Antibody recognition of a charged loop on a plasmid-related protein

A short polar loop flanked by helices poses a mixed chemical problem. Its positive and negative charges need partners to compensate for displaced water, while the helices offer hydrophobic surface that calls for a close fit. The target here, a plasmid-related protein from Salinisphaeraceae or possibly one domain of it, presented such a site to an antibody Fv. All structures and changes in binding described here were computed, and none was measured.

Target sequence: MRTEEILVERYGAYLTLEQLADMLHREPQSLRTSLNQETNALAPLARLRRKIGRRMYFRAADVAAFMEGEHA

Starting antibody: VH: EVKLVESGGGLVQPGGSRKLSCAASGFTFSSDPMAWVRQAPGKGPEWVAFIDIFSHVKYYADTVTGRFTISRENAKNTLYLEMSSLRSEDTAMYYCARVKRYGGGAGVMDYWGQGTSVTVSS VL: DVVMTQTPLSLPVSLGDQASISCRSSQSLLSSKGDNVLHWYLQKPGQSPKLLIYKASNRFSGVPDRFSGSGSGTDFTLKISRVEAEDLGVYFCSQGFDFPITFGGGTKLEIK

The predicted pose of the binder on its target:
């Protein structure tokens, strides 16, 4: 089963910060901090975030592509 | 009864490679994340690698990044650690461990195997 | 990385004594769900580590009730109410709050 299909089945087409943190086995507050840093391994994913008001969302397709890529 | 049995250790030359295996039984292997932890002689444990149930999320200690690869075959109830470019500081007992989150963070390694010894020496 | 500091390094006791081991973390281990993600392990001679306490205060399956954990945030304590011979070995605290998972340096519980 492809990564995107698994994410969509589990979370839907978009993930909240809390759902992304759950998927990544991270604490939400630690993940938020990491996503705000320009030079860490999560920078590519942070650039794909969408904000609606104060809430962050991530497309499952983008998360899947990030997870399948190399993280430096 | 949860049981984890590591194998594949031994003596290896610096720069060499080794693949460790961990056979799991007594639980639904495919439902739990797994980790490798090592312990050098006379030292405390050092977490080495983590893998989620789908093999999509993998984390490594900085000391092994780029040299070690964690993987799993859920159909065979087996966890693996491929080690390359081995150094003397990689000499340790290597344990596999089952990970449970129990509601937060990276989780806890609740069951550990008995370990397999890797010695990197010329 | 979260640094875990254990004290003491060695804890000589007589059988039947109470023992107390301290663990401090360089940052809070309190999760968004209100759990302190701090664990205690015992490694007996010649054995792999065995989980004793998870999430600061919860005894793992099969662990005697003479073991208790307490603390919050950055300061944690493991207590053994009456030490038995089977309790001897090296105790490690470990944080599972965030990667990398890290361990304290260990406390050797040994007979005076």
């Amino acid at each position: 089963m492809r990564t995107e299909e698994i994410l969509v089945e589990r979370y839907g087409a978009y993930l909240t910060l809390e759902q992304l943190a759950d998927m990544l086995h991270r604490e939400p507050q630690s993940l938020r901090t990491s996503l705000n840093q320009e030079t860490n391994a999560l920078a590519p994913l942070a650039r794909l975030r969408r904000k609606i008001g104060r809430r962050m969302y991530f497309r499952a397709a983008d998360v899947a592509a990030f997870m399948e890529g190399e993280h430096a | 009864e949860v049981k984890l049995v590591e194998s594949g250790g031994g003596l290896v030359q610096p720069g060499g490679s080794r693949k460790l295996s961990c056979a799991a039984s007594g639980f639904t292997f495919s439902s739990d994340p797994m980790a490798w932890v090592r312990q050098a002689p006379g030292k405390g444990p050092e977490w080495v690698a983590f893998i989620d149930i789908f093999s999509h999320v993998k984390y490594y200690a900085d000391t092994v990044t780029g040299r070690f690869t964690i993987s799993r075959e859920n159909a065979k109830n087996t966890l693996y650690l491929e080690m390359s470019s081995l150094r003397s500081e990689d000499t340790a007992m290597y344990y596999c461990a089952r990970v449970k989150r129990y509601g937060g963070g990276a989780g806890v390694m609740d069951y550990w195997g008995q370990g397999t010894s890797v010695t990197v020496s010329s | 990385d979260v640094v875990m500091t254990q004290t003491p390094l060695s804890l000589p006791v007589s059988l039947g004594d109470q023992a107390s081991i301290s663990c401090r973390s360089s940052q809070s281990l309190l999760s968004s769900k209100g759990d302190n993600v701090l664990h205690w392990y015992l490694q007996k001679p010649g054995q792999s580590p065995k989980l004793l306490i998870y999430k600061a205060s919860n005894r793992f399956s099969g662990v005697p009730d003479r073991f208790s954990g307490s603390g919050s945030g950055t300061d944690f304590t493991l207590k053994i109410s009456r030490v038995e011979a089977e309790d001897l070995g090296v105790y490690f605290c470990s944080q599972g709050f965030d990667f990398p998972i890290t361990f304290g340096g260990g406390t050797k519980l040994e007979i005076k």

Residues are numbered sequentially along each chain, and those of the antibody are marked heavy-chain or light-chain. The target's loop comprised His25, Arg26 and Glu27. At the start, heavy-chain Phe50 and light-chain Phe99 lay against His25, while heavy-chain Phe54, His56, Val57 and Tyr59 met the helices. Heavy-chain Arg101 paired with target Asp22, and light-chain Asp98 with target Arg26.

The first design changed heavy-chain glycine 105 to alanine and light-chain phenylalanine 97 to tyrosine, and was predicted to boost binding. In the third heavy-chain loop, the glycine's backbone hydrogen bond to target Glu27 gave way to alanine packing against Arg26 and Glu27. The tyrosine rested on Glu27 as the phenylalanine had. Heavy-chain Arg101 gained a hydrogen bond to target His25, though it also approached the like charge of Arg10. The added methyl may have improved the fit, but neither substitution was tested alone. Both were carried forward in the running best.

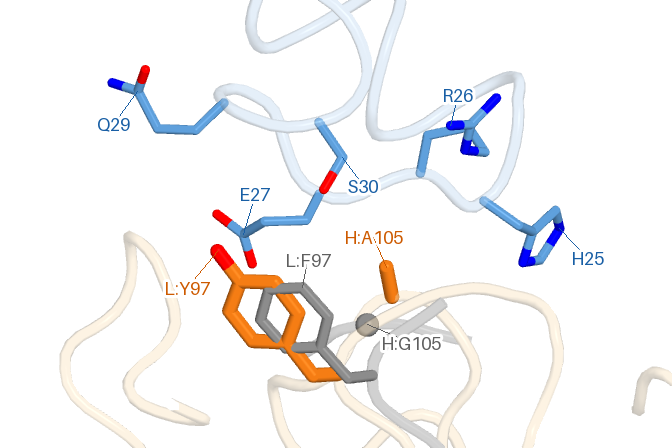
Heavy-chain glycine 105 to alanine and light-chain phenylalanine 97 to tyrosine beside target Arg26 and Glu27, with old side chains gray, new ones orange and target residues blue. Here and below, any dashes link polar atoms that lie close in one sampled model; the text goes by what most predictions agree on, which may be fewer bonds.

Changing heavy-chain tyrosine 59 to leucine and light-chain serine 31 to tyrosine was predicted to diminish binding sharply. Heavy-chain Tyr59 had hydrogen-bonded to the backbone of target Leu24 and leaned on Arg26, whereas the serine only grazed Glu27. A leucine side chain cannot make that bond, a plausible cost, but no reliable pose emerged to show it.

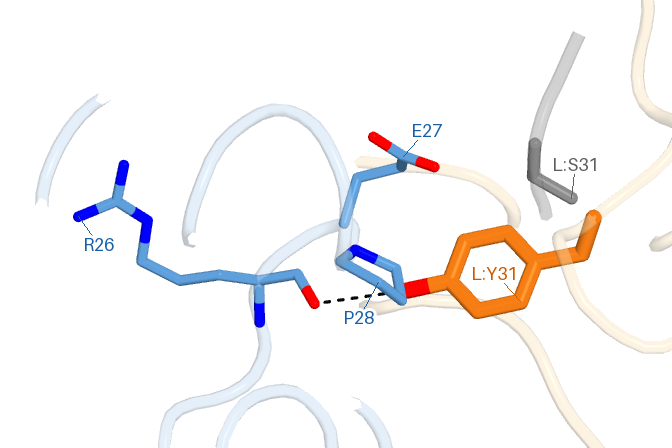
Light-chain serine 31 to tyrosine near target Arg26, Glu27 and Pro28.

Heavy-chain tyrosine 59 to lysine, with heavy-chain arginine 101 to glutamine, was also predicted to diminish binding greatly. The lysine found no stable partner. The neutral glutamine kept a hydrogen bond to the backbone of target Asp22 but lost the salt bridge and the contacts with His25. The antibody shifted, gaining some contacts while heavy-chain His56 left target Thr3 and heavy-chain Ala105 left Glu27. Two polar anchors had probably been weakened at once.

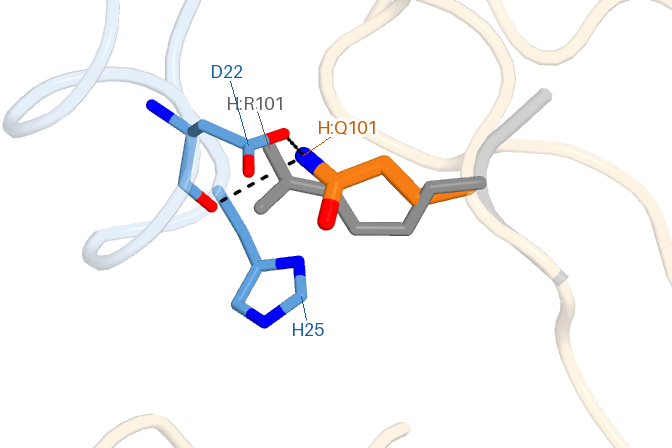
Heavy-chain arginine 101 to glutamine near target Asp22 and His25, with the old antibody laid onto the new pose.

With heavy-chain arginine 101 to lysine and light-chain tyrosine 97 to arginine, binding was predicted to stay about the same. The lysine preserved the salt bridge and backbone bond to target Asp22 but lost His25, while the new arginine formed a salt bridge with target Glu27. Loss and gain may have cancelled, and the running best was retained.

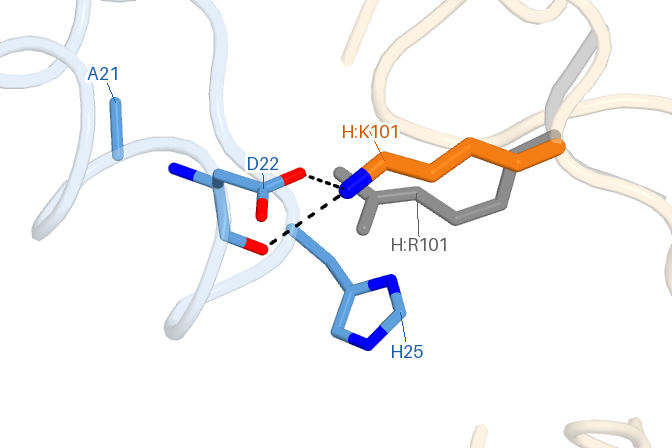
Heavy-chain arginine 101 to lysine beside target Asp22 and His25.

A large drop in binding was predicted for heavy-chain arginine 101 to tyrosine with heavy-chain alanine 105 to threonine. The complex could not be modelled with confidence. Tyrosine lacks the charge that had complemented target Asp22, and branched threonine may have crowded Arg26 and Glu27.

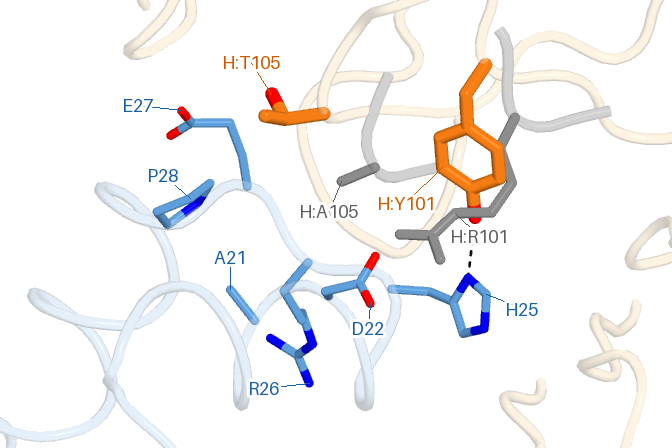
Heavy-chain arginine 101 to tyrosine and alanine 105 to threonine near target Asp22, His25, Arg26 and Glu27.

Heavy-chain tyrosine 59 to asparagine and heavy-chain alanine 105 to aspartate were together predicted to diminish binding steeply, and left the pose uncertain. Asparagine can donate a hydrogen bond but was perhaps too short to reach target Leu24. The aspartate would have put negative charge where alanine had touched the acidic Glu27.

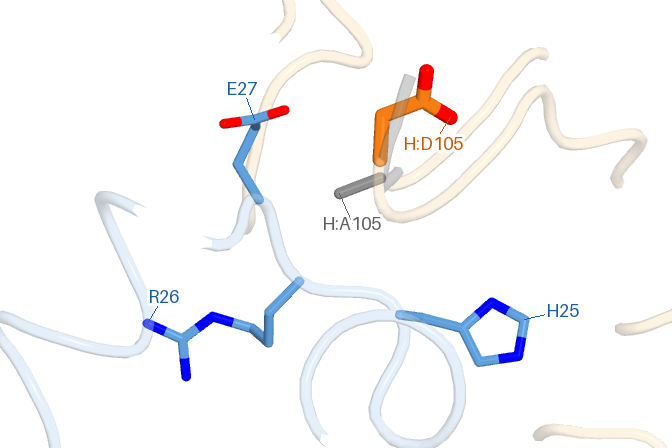
Heavy-chain alanine 105 to aspartate near target His25, Arg26 and Glu27.

Replacing heavy-chain arginine 101 with histidine and light-chain serine 31 with lysine was predicted to diminish binding severely. Histidine, shorter and mostly uncharged, seemed a poor partner for target Asp22. The lysine might have paired with nearby Glu27, but without a dependable pose its effect was unknown.

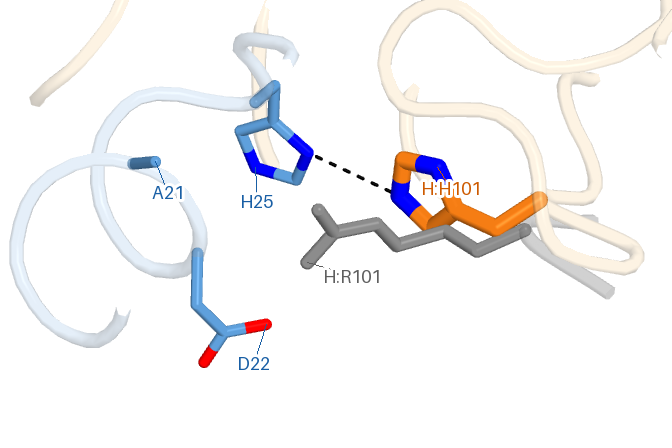
Heavy-chain arginine 101 to histidine near target Asp22 and His25.

The design with heavy-chain phenylalanine 54 to valine and light-chain phenylalanine 99 to tyrosine was predicted to diminish binding. The heavy-chain ring had packed against target Ile6, whereas the smaller valine held no steady contact. The tyrosine merely brushed target His25 and Arg26, much as its predecessor had brushed His25. Lost hydrophobic packing was the likelier cause.

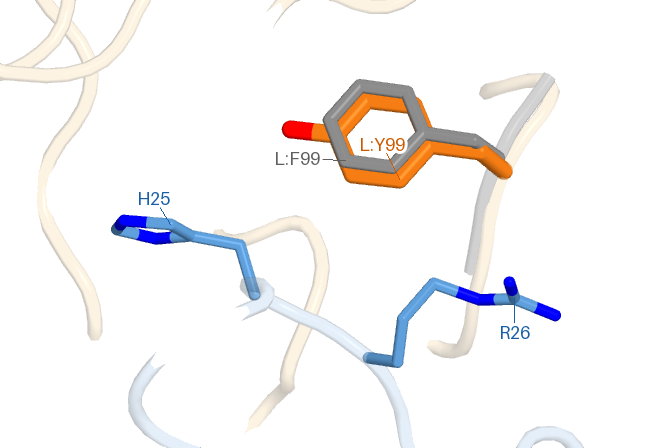
Light-chain phenylalanine 99 to tyrosine beside target His25 and Arg26.

For heavy-chain arginine 101 to histidine with heavy-chain alanine 105 to leucine, the prediction was greatly diminished binding. No trustworthy pose was found. The charge facing target Asp22 was again largely removed, and leucine may have been too bulky against Arg26 and Glu27.

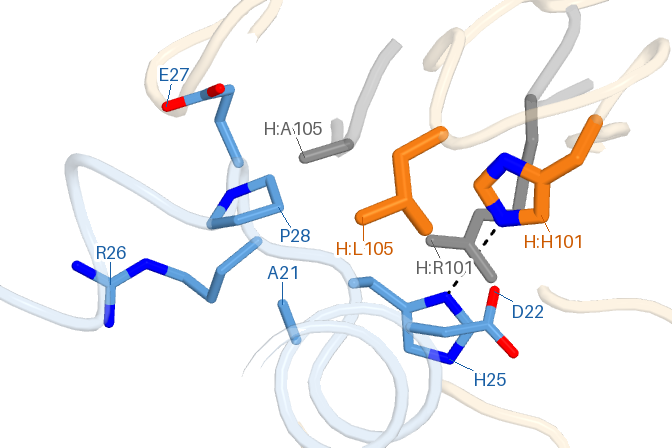
Heavy-chain arginine 101 to histidine and alanine 105 to leucine near target Asp22, His25, Arg26 and Glu27.

Heavy-chain phenylalanine 50 to proline, alongside heavy-chain histidine 56 to asparagine, was predicted to diminish binding markedly. One ring had supported target His25, and the other had hydrogen-bonded to Thr3 and packed against Thr3 and Met67. Both replacements offered less surface, and proline may have distorted the backbone, but the pose was too uncertain to tell.

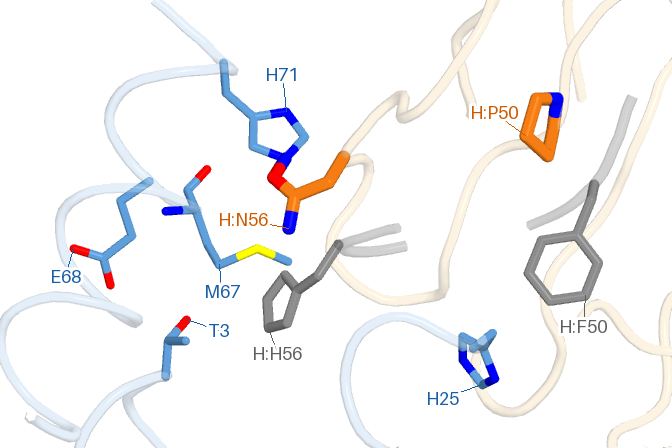
Heavy-chain phenylalanine 50 to proline and histidine 56 to asparagine near target Thr3, His25 and Met67.

Binding was predicted to fall steeply with heavy-chain valine 57 to histidine and heavy-chain tyrosine 59 to aspartate. Both original residues had engaged target Leu24, and the new design had no well-defined pose. Histidine may have suited that hydrophobic surface poorly, while charged aspartate could hardly replace tyrosine as a hydrogen-bond donor.

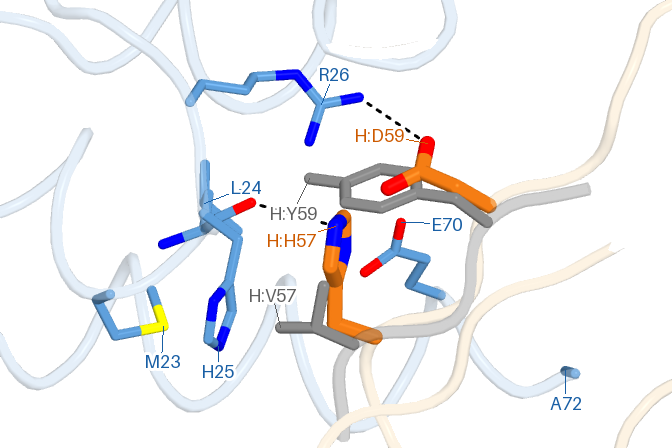
Heavy-chain valine 57 to histidine and tyrosine 59 to aspartate near target Met23, Leu24 and Arg26.

Combining heavy-chain arginine 101 to glutamine with heavy-chain alanine 105 to tyrosine was predicted to diminish binding strongly. The docking was again unresolved. Glutamine could not form a salt bridge with target Asp22, and a large ring may not have fitted where a methyl had met Arg26 and Glu27.

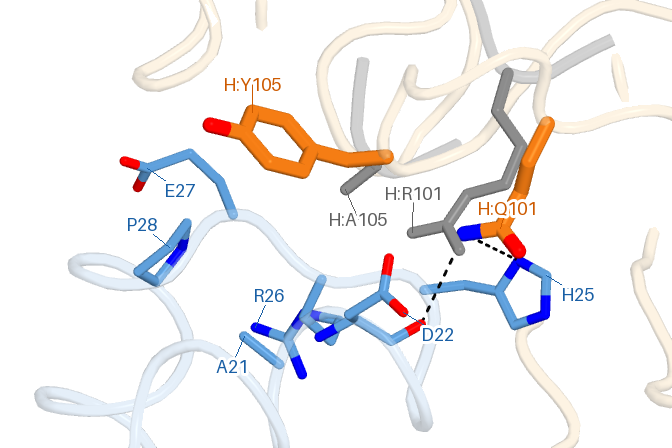
Heavy-chain arginine 101 to glutamine and alanine 105 to tyrosine near target Asp22, His25, Arg26 and Glu27.

Heavy-chain arginine 101 to lysine with light-chain aspartate 98 to tyrosine brought a large predicted loss of binding and no credible pose. The aspartate had formed a salt bridge with target Arg26, touched Glu27 and hydrogen-bonded to Ser30. Because the lysine had been tolerated earlier, losing the aspartate was the likelier cause, although light-chain Arg97 may have masked a cost in that earlier design.

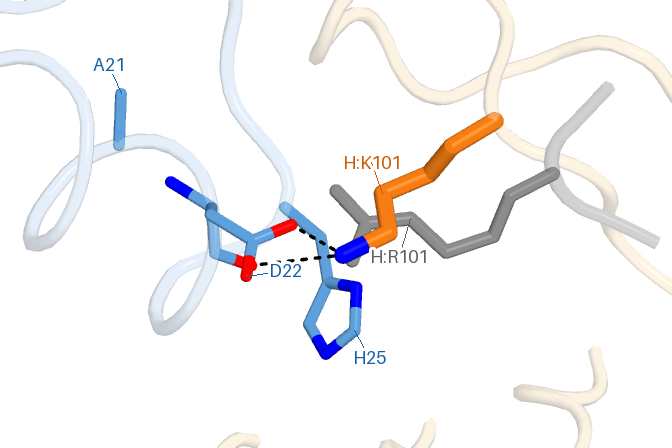
Heavy-chain arginine 101 to lysine near target Asp22 and His25.

Light-chain serine 31 to methionine and light-chain tyrosine 97 to histidine were predicted to diminish binding greatly. Both new side chains lay against target Glu27, but light-chain Ser32 lost contact with Pro28, and heavy-chain His56 lost its hydrogen bond to Thr3. These modest changes did not readily explain so large an effect.

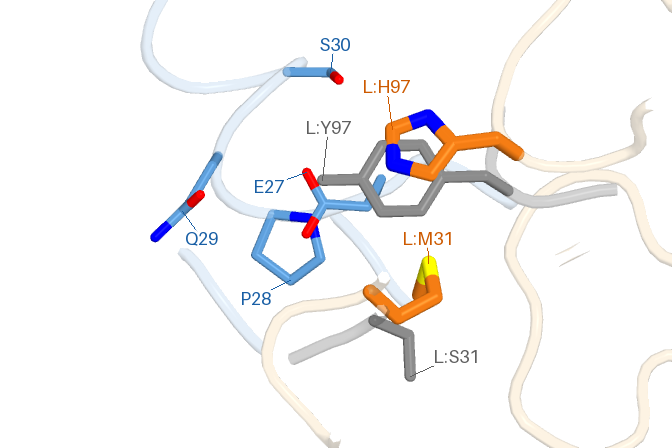
Light-chain serine 31 to methionine and tyrosine 97 to histidine near target Glu27 and Pro28.

Diminished binding was predicted for heavy-chain phenylalanine 54 to valine with light-chain tyrosine 97 to leucine. The leucine still touched target Glu27, but the valine again failed to hold Ile6. A similar result with two different partner substitutions suggested that the missing heavy-chain ring mattered.

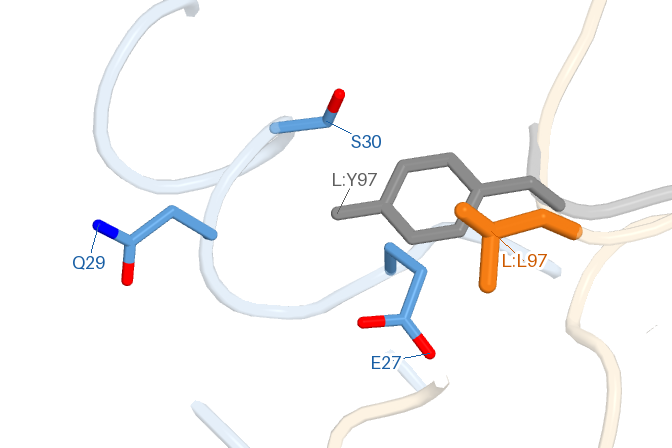
Light-chain tyrosine 97 to leucine near target Glu27, Gln29 and Ser30.

Changing heavy-chain histidine 56 to phenylalanine and light-chain tyrosine 97 to lysine was predicted to boost binding. The phenylalanine gave up the hydrogen bond to target Thr3 and the contact with Met67, but packed against Thr3 and Ile6, and its backbone hydrogen-bonded to His71. The lysine rested on target Glu27 without a salt bridge. Heavy-chain Val57 picked up target Met23, light-chain Asp98 bonded to the backbone of Glu27, and heavy-chain Arg101 was no longer close to Arg10. Better hydrophobic packing and a positive charge near Glu27 may both have helped, and the pair was carried forward as the new running best.

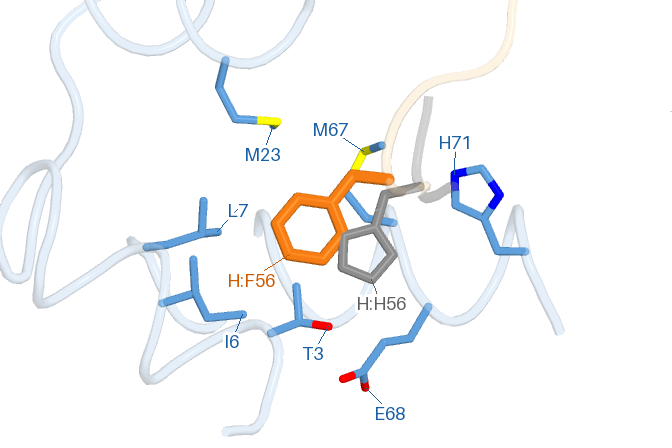
Heavy-chain histidine 56 to phenylalanine near target Thr3, Ile6, Met67 and His71.

Heavy-chain phenylalanine 50 to leucine with light-chain phenylalanine 99 to leucine was predicted to diminish binding sharply. Contacts with target His25 persisted, and heavy-chain Pro33 and Ala105 added new ones, so the contacts alone did not explain the loss. Flat aromatic rings may simply have suited the imidazole better.

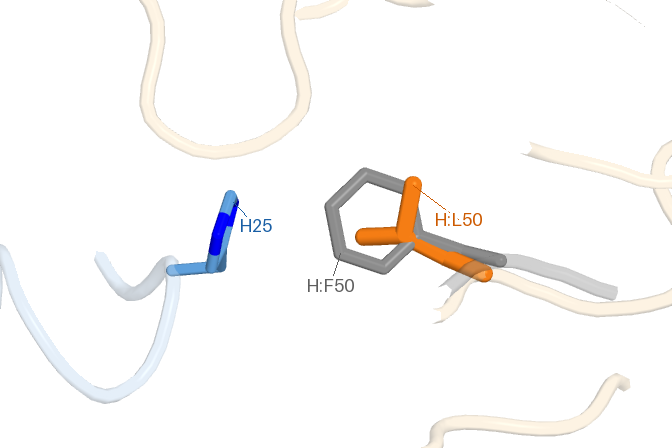
Heavy-chain phenylalanine 50 to leucine beside target His25.

The best design overall carried heavy-chain Phe56 and Ala105 and light-chain Lys97. Together these were predicted to boost binding greatly over the start, with moderate confidence in the modelled interface.

Final antibody: VH: EVKLVESGGGLVQPGGSRKLSCAASGFTFSSDPMAWVRQAPGKGPEWVAFIDIFSFVKYYADTVTGRFTISRENAKNTLYLEMSSLRSEDTAMYYCARVKRYGGAAGVMDYWGQGTSVTVSS VL: DVVMTQTPLSLPVSLGDQASISCRSSQSLLSSKGDNVLHWYLQKPGQSPKLLIYKASNRFSGVPDRFSGSGSGTDFTLKISRVEAEDLGVYFCSQGKDFPITFGGGTKLEIK

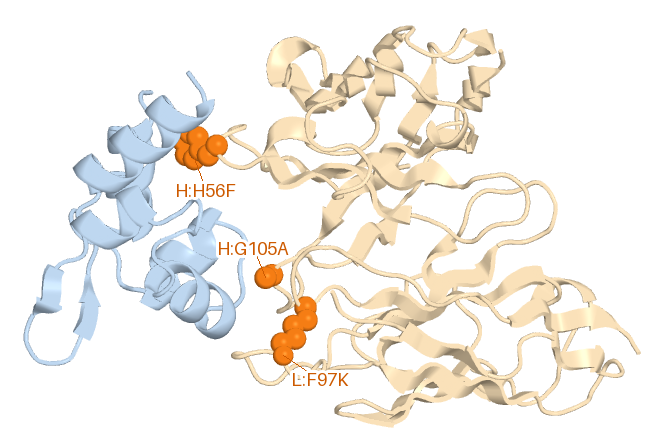
The final complex, with the target pale blue, the antibody pale orange and the side chains that differ from the start as orange spheres.

The predictions favored complementary charges at the loop: heavy-chain Arg101, or possibly lysine, facing target Asp22, and light-chain Asp98 facing Arg26. On the helices they favored aromatic rings at heavy-chain 54 and 56 against Ile6 and Thr3, hydrophobic heavy-chain Val57 against Met23 and Leu24, and heavy-chain Tyr59 bonded to the Leu24 backbone. Around His25 they favored keeping heavy-chain Phe50 and light-chain Phe99. Beside Glu27 they favored a small alanine at heavy-chain 105, while light-chain 97 accepted tyrosine, arginine or lysine. Since substitutions always came in pairs, these preferences remained inferences. The changes to avoid appeared to be neutralizing either salt bridge, shrinking the aromatic residues, replacing light-chain Ser31 with larger side chains, and adding bulk or negative charge at heavy-chain 105.